# Fitting a minibinder to an aspartyl protease

How does a small protein grip a surface that is both oily and charged? On this aspartyl protease from Oscillatoriophycideae, the site combines nonpolar side chains, an exposed strand edge and several carboxylates. Covering nonpolar groups is generally favorable, but polar groups that lose their water need new partners.

The target sequence: MIQGEFNNRGELFFEVGLISADGEIVPVMAMLDTGFTGWLAIDNQDADSLGWRNYNYTRDMQTARGEAQFNLYEGKVVIEEEEFTVEVLGGNELVNIILGVLWLRTKRLVVDFPMGVLTLG

The starting minibinder, 89 residues long: EKVELSAENGKHFLIVGKKKYEIRLKEKKPALLFFLFDGEQVGMYVEPVEINGKKYYDIYFRFPDEKKRKLIARIPAGKFKDTHKLKLQ

A model of the two together, with the target as the first chain:
């Protein structure tokens, strides 16, 4: 179980690690977005800089700004010292590194604004 | 919040307020990290460069409302062990 942070807009941030192709853990204050129906979304340039394998396929996804096209990568995420290999969606001009709803299939999200509690695990 | 680079015991860090992130410098590609500043996710890229035989680290930040990263500082490699305060927009 990891502790998260709210920002002043009530957005949810958790510290996770991204494992680059050369094995280095990159710290990320990632945003959890239950409106994203995947594992991880990241800017294409950042996915490339991490050396993650690009499958050379694209997927269309609905976003708050309409339909957008994403590249598919394989990436590695560390949460609570546990390593996960997941499908990653790479977008252009993506504002945040985003954790999607698929993490919640096996991890409990607790969001309690009145008590100031934000946990994942 | 303060944002500064520091070094101790041969390791390099980005300090953001009370949080401390280790930067593992690389010789041929950028070191990356993504920190939270004033409620926003900011990407940091520490790129090794060589100009006229001298080595530097270029510090870029990418803010969420901007399409491209901005050069914040160019630091000689021999001075990267010093404390460097970084100005954010």
């Amino acid at each position: 179980m990891i502790q998260g942070e709210f920002n002043n807009r009530g957005e949810l941030f958790f510290e996770v690690g991204l494992i680059s192709a050369d094995g280095e853990i990159v710290p990320v204050m990632a945003m959890l977005d239950t409106g994203f129906t995947g594992w991880l979304a990241i800017d294409n340039q950042d996915a490339d800089s991490l050396g993650w394998r690009n499958y050379n396929y694209t997927r269309d996804m609905q976003t708050a700004r309409g339909e957008a096209q994403f590249n598919l990568y394989e990436g590695k995420v560390v949460i609570e010292e546990e390593e996960f290999t997941v499908e990653v969606l790479g977008g252009n001009e993506l504002v945040n590194i985003i954790l999607g709803v698929l993490w919640l299939r096996t991890k409990r999200l607790v969001v309690d604004f009145p008590m100031g509690v934000l946990t994942l695990g | 919040e303060k944002v500064e680079l520091s070094a101790e015991n041969g390791k390099h860090f980005l300090i953001v307020g009370k949080k401390k992130y280790e930067i593992r410098l690389k010789e041929k590609k950028p070191a990356l990290l993504f920190f939270l500043f004033d409620g926003e996710q900011v990407g940091m890229y520490v790129e090794p460069v060589e100009i006229n035989g001298k080595k530097y680290y270029d510090i870029y930040f990418r803010f969420p409302d901007e399409k491209k990263r901005k050069l914040i500082a160019r630091i000689p490699a021999g001075k990267f062990k010093d404390t460097h305060k970084l100005k954010l927009q």

All structures and binding effects here are computed, not measured. Each step edits the baseline, meaning the best design so far. Residues belong to the binder unless marked as the target's.

## The central strands

What happens with methionine in place of Phe34, serine in place of Leu36 and tryptophan in place of Gln41? Phe34 rests on target Val26, Val28, Asp46 and Ile97, pairing its backbone with target Pro27 and Met29. Leu36 touches target Phe13 and Met29, while Gln41 hydrogen-bonds to the target backbone at Met29 and Ile97.

The modelled interaction gets much weaker, with no reliable placement of the binder. Disturbing these neighboring contacts together probably spoils the central fit.

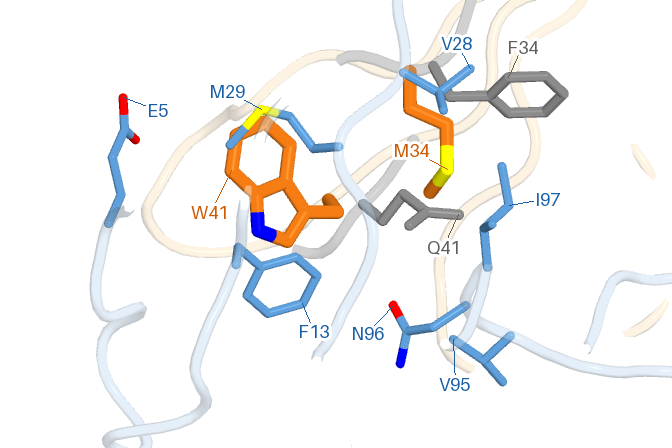
Methionine in place of Phe34 and tryptophan in place of Gln41, with old side chains gray, new ones orange and target residues, including Val28, Met29 and Ile97, blue. Dashes in these pictures mark polar contacts in a single prediction; the discussion ignores those that don't recur across predictions.

What about lysine in place of Leu36, the contact with target Phe13 and Met29, and asparagine in place of Gln89, which has no steady partner? The pair is predicted to weaken binding. Lys36 forms a salt bridge with target Glu5, but Lys19 loses its own, and Phe34 loses its backbone pairing. The new bridge appears merely to replace an old one.

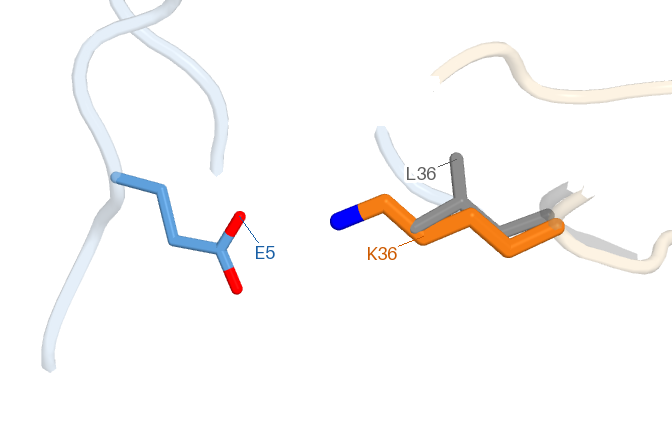
Lysine in place of Leu36 near target Glu5, with the old binder overlaid on the new pose.

## The polar rim and nearby packing

Glu40 forms a salt bridge with target Arg9, and Arg62 with target Asp43 and Asp46. How do glutamine in place of Glu40 and histidine in place of Arg62 fare? They are expected to reduce affinity. No convincing complex emerges, plausibly because largely neutral side chains cannot sustain those bridges.

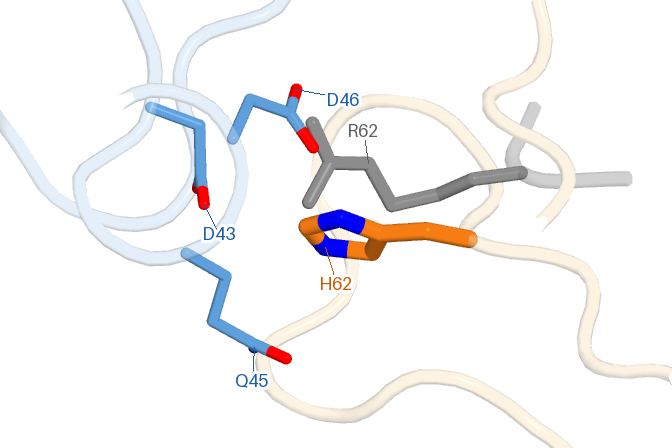
Histidine in place of Arg62, beside target Asp43, Gln45 and Asp46.

What if glutamine in place of Glu40 comes with phenylalanine in place of both Lys29 and Tyr45? Lys29 pairs with target Asp22, and Tyr45 hydrogen-bonds to target Asp46. Predicted binding weakens sharply, and the binder's position is uncertain. Each edit removes a charge or hydroxyl used at the interface, so all may contribute.

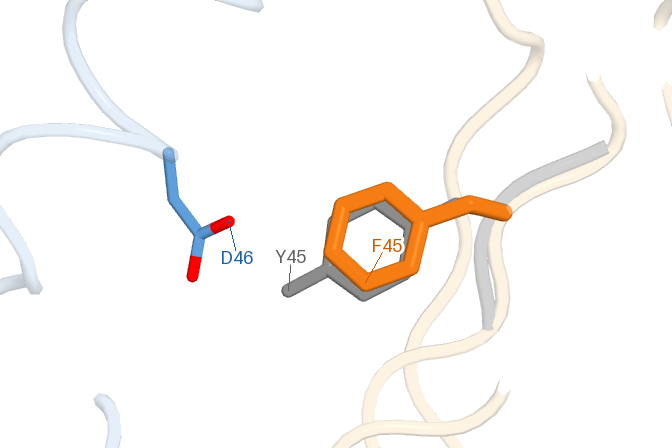
Phenylalanine in place of Tyr45 near target Asp46, overlaid on the earlier pose.

Arg24 only grazes target Glu24, and Pro30 has no steady partner. What follows from phenylalanine in place of Arg24 and lysine in place of Pro30? This step is predicted to be strongly deleterious, leaving no dependable pose. Such sparse contacts do not explain the loss.

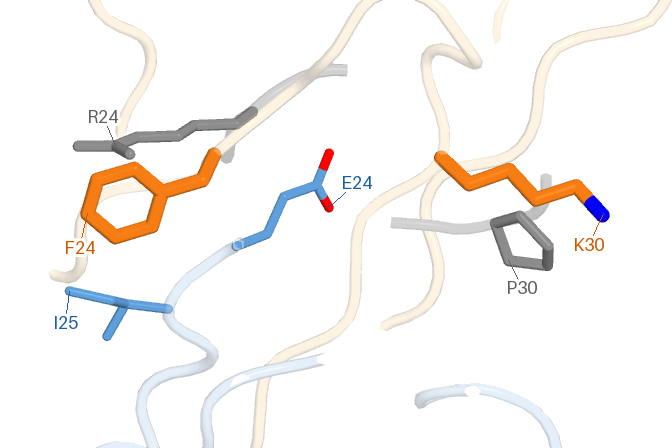
Phenylalanine in place of Arg24 and lysine in place of Pro30, with target Glu24 and Ile25.

How does the site respond to tyrosine in place of Lys26, valine in place of Leu32 and isoleucine in place of Phe34? Lys26 bridges target Asp22 and Glu24, Leu32 lies against target Ser49 and Leu50, and Phe34 covers the nonpolar patch. Expected affinity drops steeply, without a trustworthy bound structure. Lost charge pairing and smaller, differently branched side chains are both plausible causes.

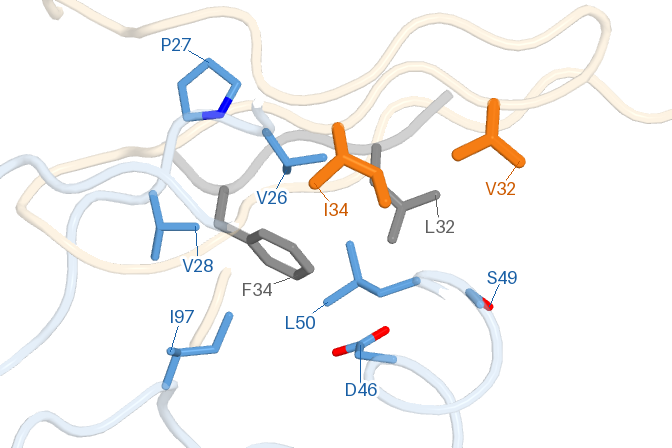
Isoleucine in place of Phe34 and valine in place of Leu32, overlaid on the earlier pose near target Val28, Leu50 and Ile97.

The Gly39 backbone hydrogen-bonds to target Asn7, while Glu40 and Lys67 pair with target Arg9 and Glu93, respectively. What comes of glutamate in place of both Gly39 and Lys67, plus serine in place of Glu40? The modelled interaction gets weaker. Glu39 hydrogen-bonds to target Asn8, but both salt bridges vanish, and Glu67 sits near target Glu93, where repulsion is likely.

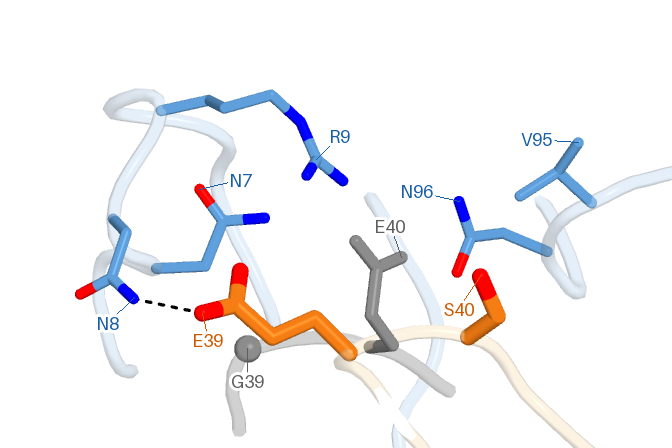
Glutamate in place of Gly39 and serine in place of Glu40, near target Asn7, Asn8 and Arg9.

What about arginine in place of Tyr21, glutamate in place of Phe34 and valine in place of Arg62? Tyr21 brushes target Pro27 and Met29, Phe34 covers the nonpolar patch, and Arg62 engages target Asp43 and Asp46. The combination is predicted to weaken binding greatly. No clear pose results, perhaps because it puts a carboxylate against nonpolar groups while removing a positive charge nearby.

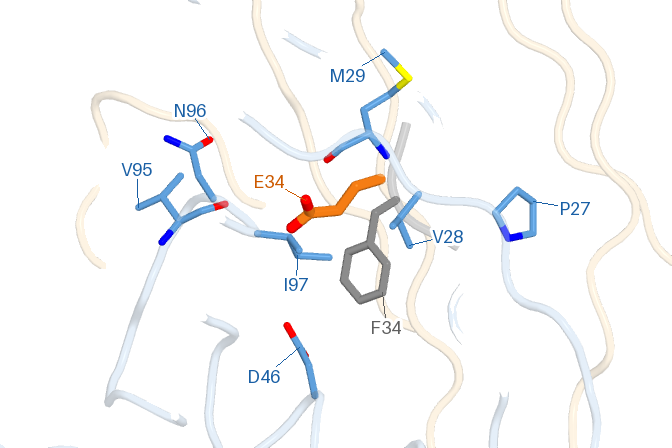
Glutamate in place of Phe34, among target residues including Val28, Asp46 and Ile97.

## Positions outside the contact surface

Neither Pro30 nor Asp65 touches the target consistently, so what do lysine in place of Pro30 and asparagine in place of Asp65 do? They are predicted to be highly deleterious, and the binder cannot be placed reliably. Contacts offer no explanation, though proline restricts the backbone and may help shape its loop.

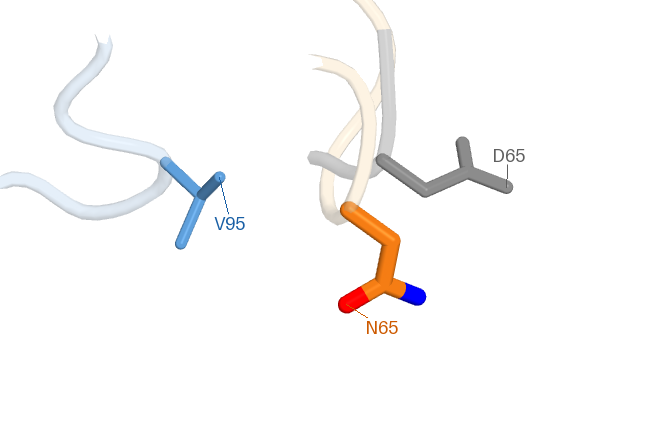
Asparagine in place of Asp65, near target Val95.

Phe37 and Gln89 also lack steady partners. What is the effect of leucine in place of Phe37 and asparagine in place of Gln89? This step is predicted to strengthen binding, and both edits enter the baseline. Neither new residue makes a lasting target contact, but Lys26 now leans on target Glu24 and Arg69 hydrogen-bonds to target Ser49. The benefit seems indirect.

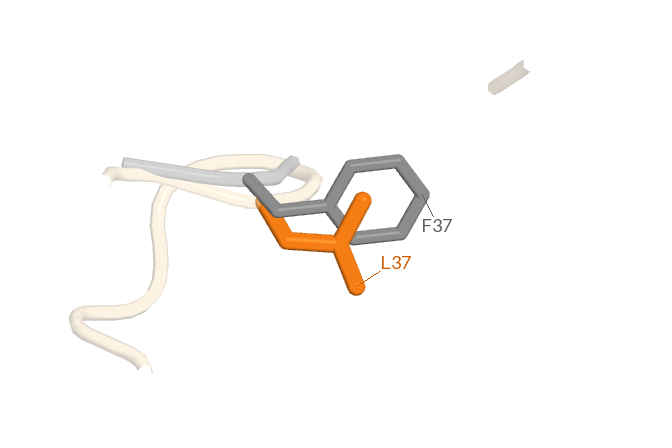
Leucine in place of Phe37, with no target residue close enough to draw.

## The strands and their flanking loops

Lys26 pairs with target Asp22, and Phe34 still covers the nonpolar patch. How do arginine in place of Lys26 and tyrosine in place of Phe34 compare? They are expected to reduce affinity substantially. Arg26 keeps the bridge, while Tyr34 hydrogen-bonds to target Asp46 but loses contact with target Val26 and its backbone bond to target Pro27. Lys67 also loses its bridge to target Glu93. Accommodating the hydroxyl may pull the strand out of position.

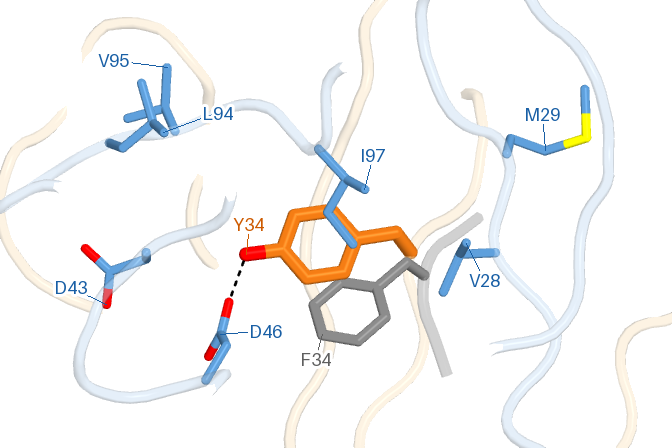
Tyrosine in place of Phe34, near target Val28, Met29, Asp46 and Ile97.

What happens with arginine in place of Lys29 and alanine in place of both Leu33 and Gly43? Lys29 pairs with target Asp22, Leu33 touches target Pro27, and Gly43 has no steady partner. The modelled interaction gets much stronger, and all three edits join the baseline.

The binder shifts. Arg29 keeps the bridge and also reaches target Gly51, while Lys26, Leu32 and Gln41 settle against target Asp22, Asp46 and Met29, respectively. Some contacts go, including the bridge from Lys19 to target Glu5. The alanines only skim the target and may permit a closer fit, but no single edit can be credited.

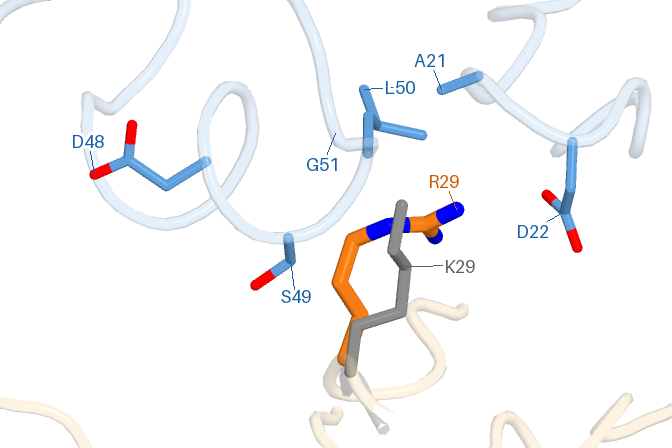
Arginine in place of Lys29 near target Asp22 and Gly51, with the old binder overlaid on the new pose.

In this baseline, Arg24 bridges to target Glu24, Lys26 to target Asp22 and Glu24, and Asp65 touches target Val95 while pairing backbones with target Leu94. What about asparagine in place of Arg24, leucine in place of Lys26 and histidine in place of Asp65? The set is predicted to be deleterious. Asn24 still touches target Glu24, but those salt bridges disappear and His65 has no steady contact, which probably accounts for the loss.

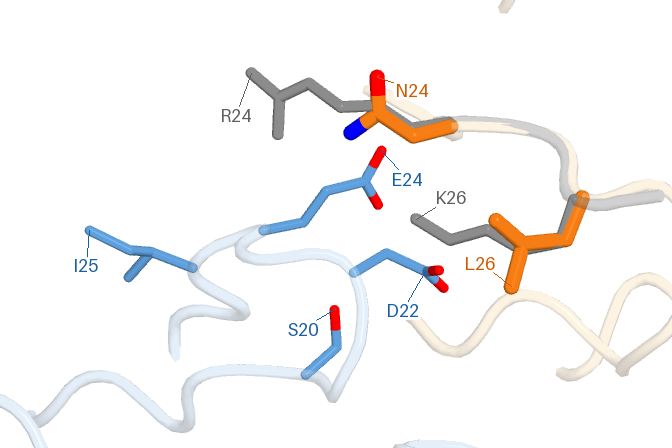
Leucine in place of Lys26 and asparagine in place of Arg24, near target Asp22 and Glu24.

What results from tyrosine in place of Ile23, lysine in place of Arg29 and lysine in place of Gln41? Ile23 has no steady partner, Arg29 meets target Asp22 and Gly51, and Gln41 hydrogen-bonds to the backbone of target Met29. Expected affinity falls markedly. Lys41 moves to target Asp46, Val95 and Ile97, Lys29 retains only its bridge, and Tyr23 stays unengaged. Even a new salt bridge to target Asp46 apparently cannot offset the lost contacts.

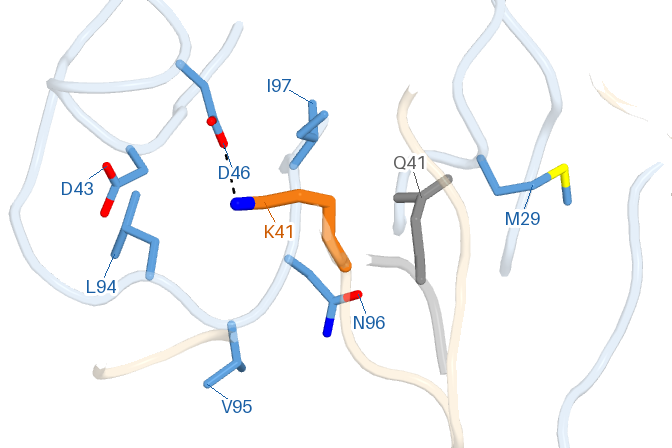
Lysine in place of Gln41, near target Met29, Asp46, Val95 and Ile97.

Pro30 now rests on target Ser49, while Glu22 has no lasting contact. How do arginine in place of Glu22 and lysine in place of Pro30 fare? They are predicted to weaken binding. Lys30 gains a bridge to target Asp48, but Phe34 loses contact with target Asp46, and Lys67 loses a backbone hydrogen bond to target Gln45. Altered loop shape is again a possible cause.

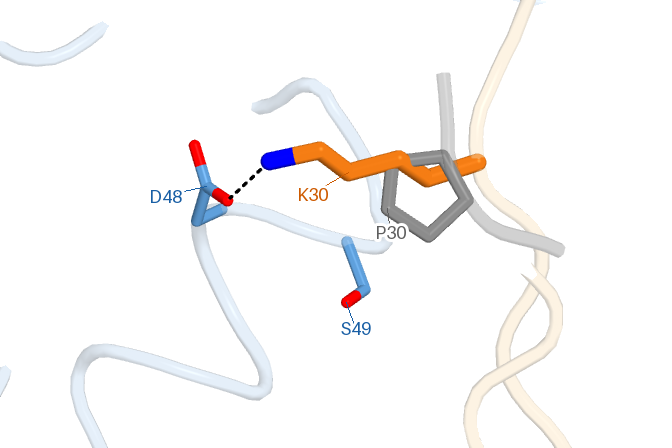
Lysine in place of Pro30, beside target Asp48 and Ser49.

What about lysine in place of Arg24, the partner of target Glu24, and leucine in place of Gln41, the partner of target Met29? The modelled interaction becomes far weaker, with no credible pose. Lysine keeps the charge, whereas leucine's side chain cannot hydrogen-bond, making it the likelier cause, though the edits are not separated.

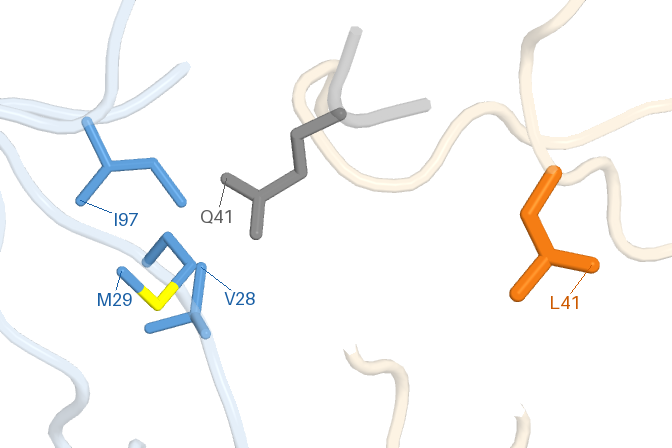
Leucine in place of Gln41, overlaid on the earlier pose near target Val28, Met29 and Ile97.

## The whole interface

The best design carries arginine in place of Lys29, alanine in place of Leu33 and Gly43, leucine in place of Phe37 and asparagine in place of Gln89. It is predicted to bind far more strongly than the start, with a confidently modelled interface.

Its sequence: EKVELSAENGKHFLIVGKKKYEIRLKEKRPALAFFLLDGEQVAMYVEPVEINGKKYYDIYFRFPDEKKRKLIARIPAGKFKDTHKLKLN

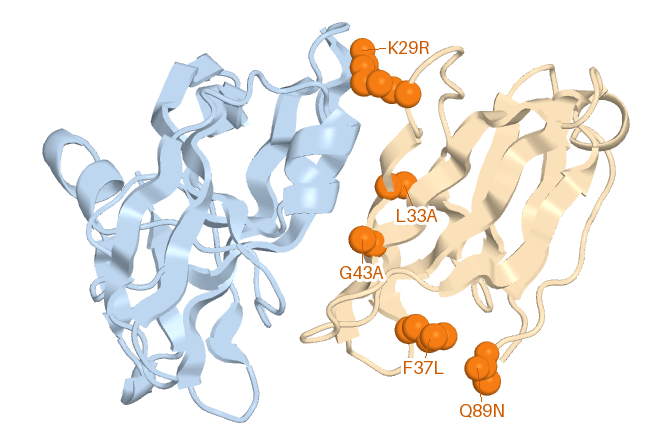
The final complex, with the target pale blue, the binder pale orange and side chains that differ from the start as orange spheres.

The predictions favor a nonpolar center, with Phe34 over target Val26, Val28 and Ile97, and Leu32 against target Leu50. Beside it, they favor neutral hydrogen-bonding side chains: Gln41 for the backbone of target Met29, and Tyr45 for target Asp46.

Around the rim, they favor positive charge. Arg24, Lys26 and Arg29 face target Asp22 and Glu24, Arg62 meets target Asp43 and Asp46, and Lys67 lies against target Glu93. Pro30, the Asp65 backbone and small side chains at binder positions 33 and 43 complete the preferred fit.

Because edits always come in groups, lessons about single positions remain inferences. Still, the predictions argue against replacing Phe34, Gln41 or Pro30, removing positive charges that face target carboxylates, or gaining a salt bridge at the expense of existing packing and backbone hydrogen bonds.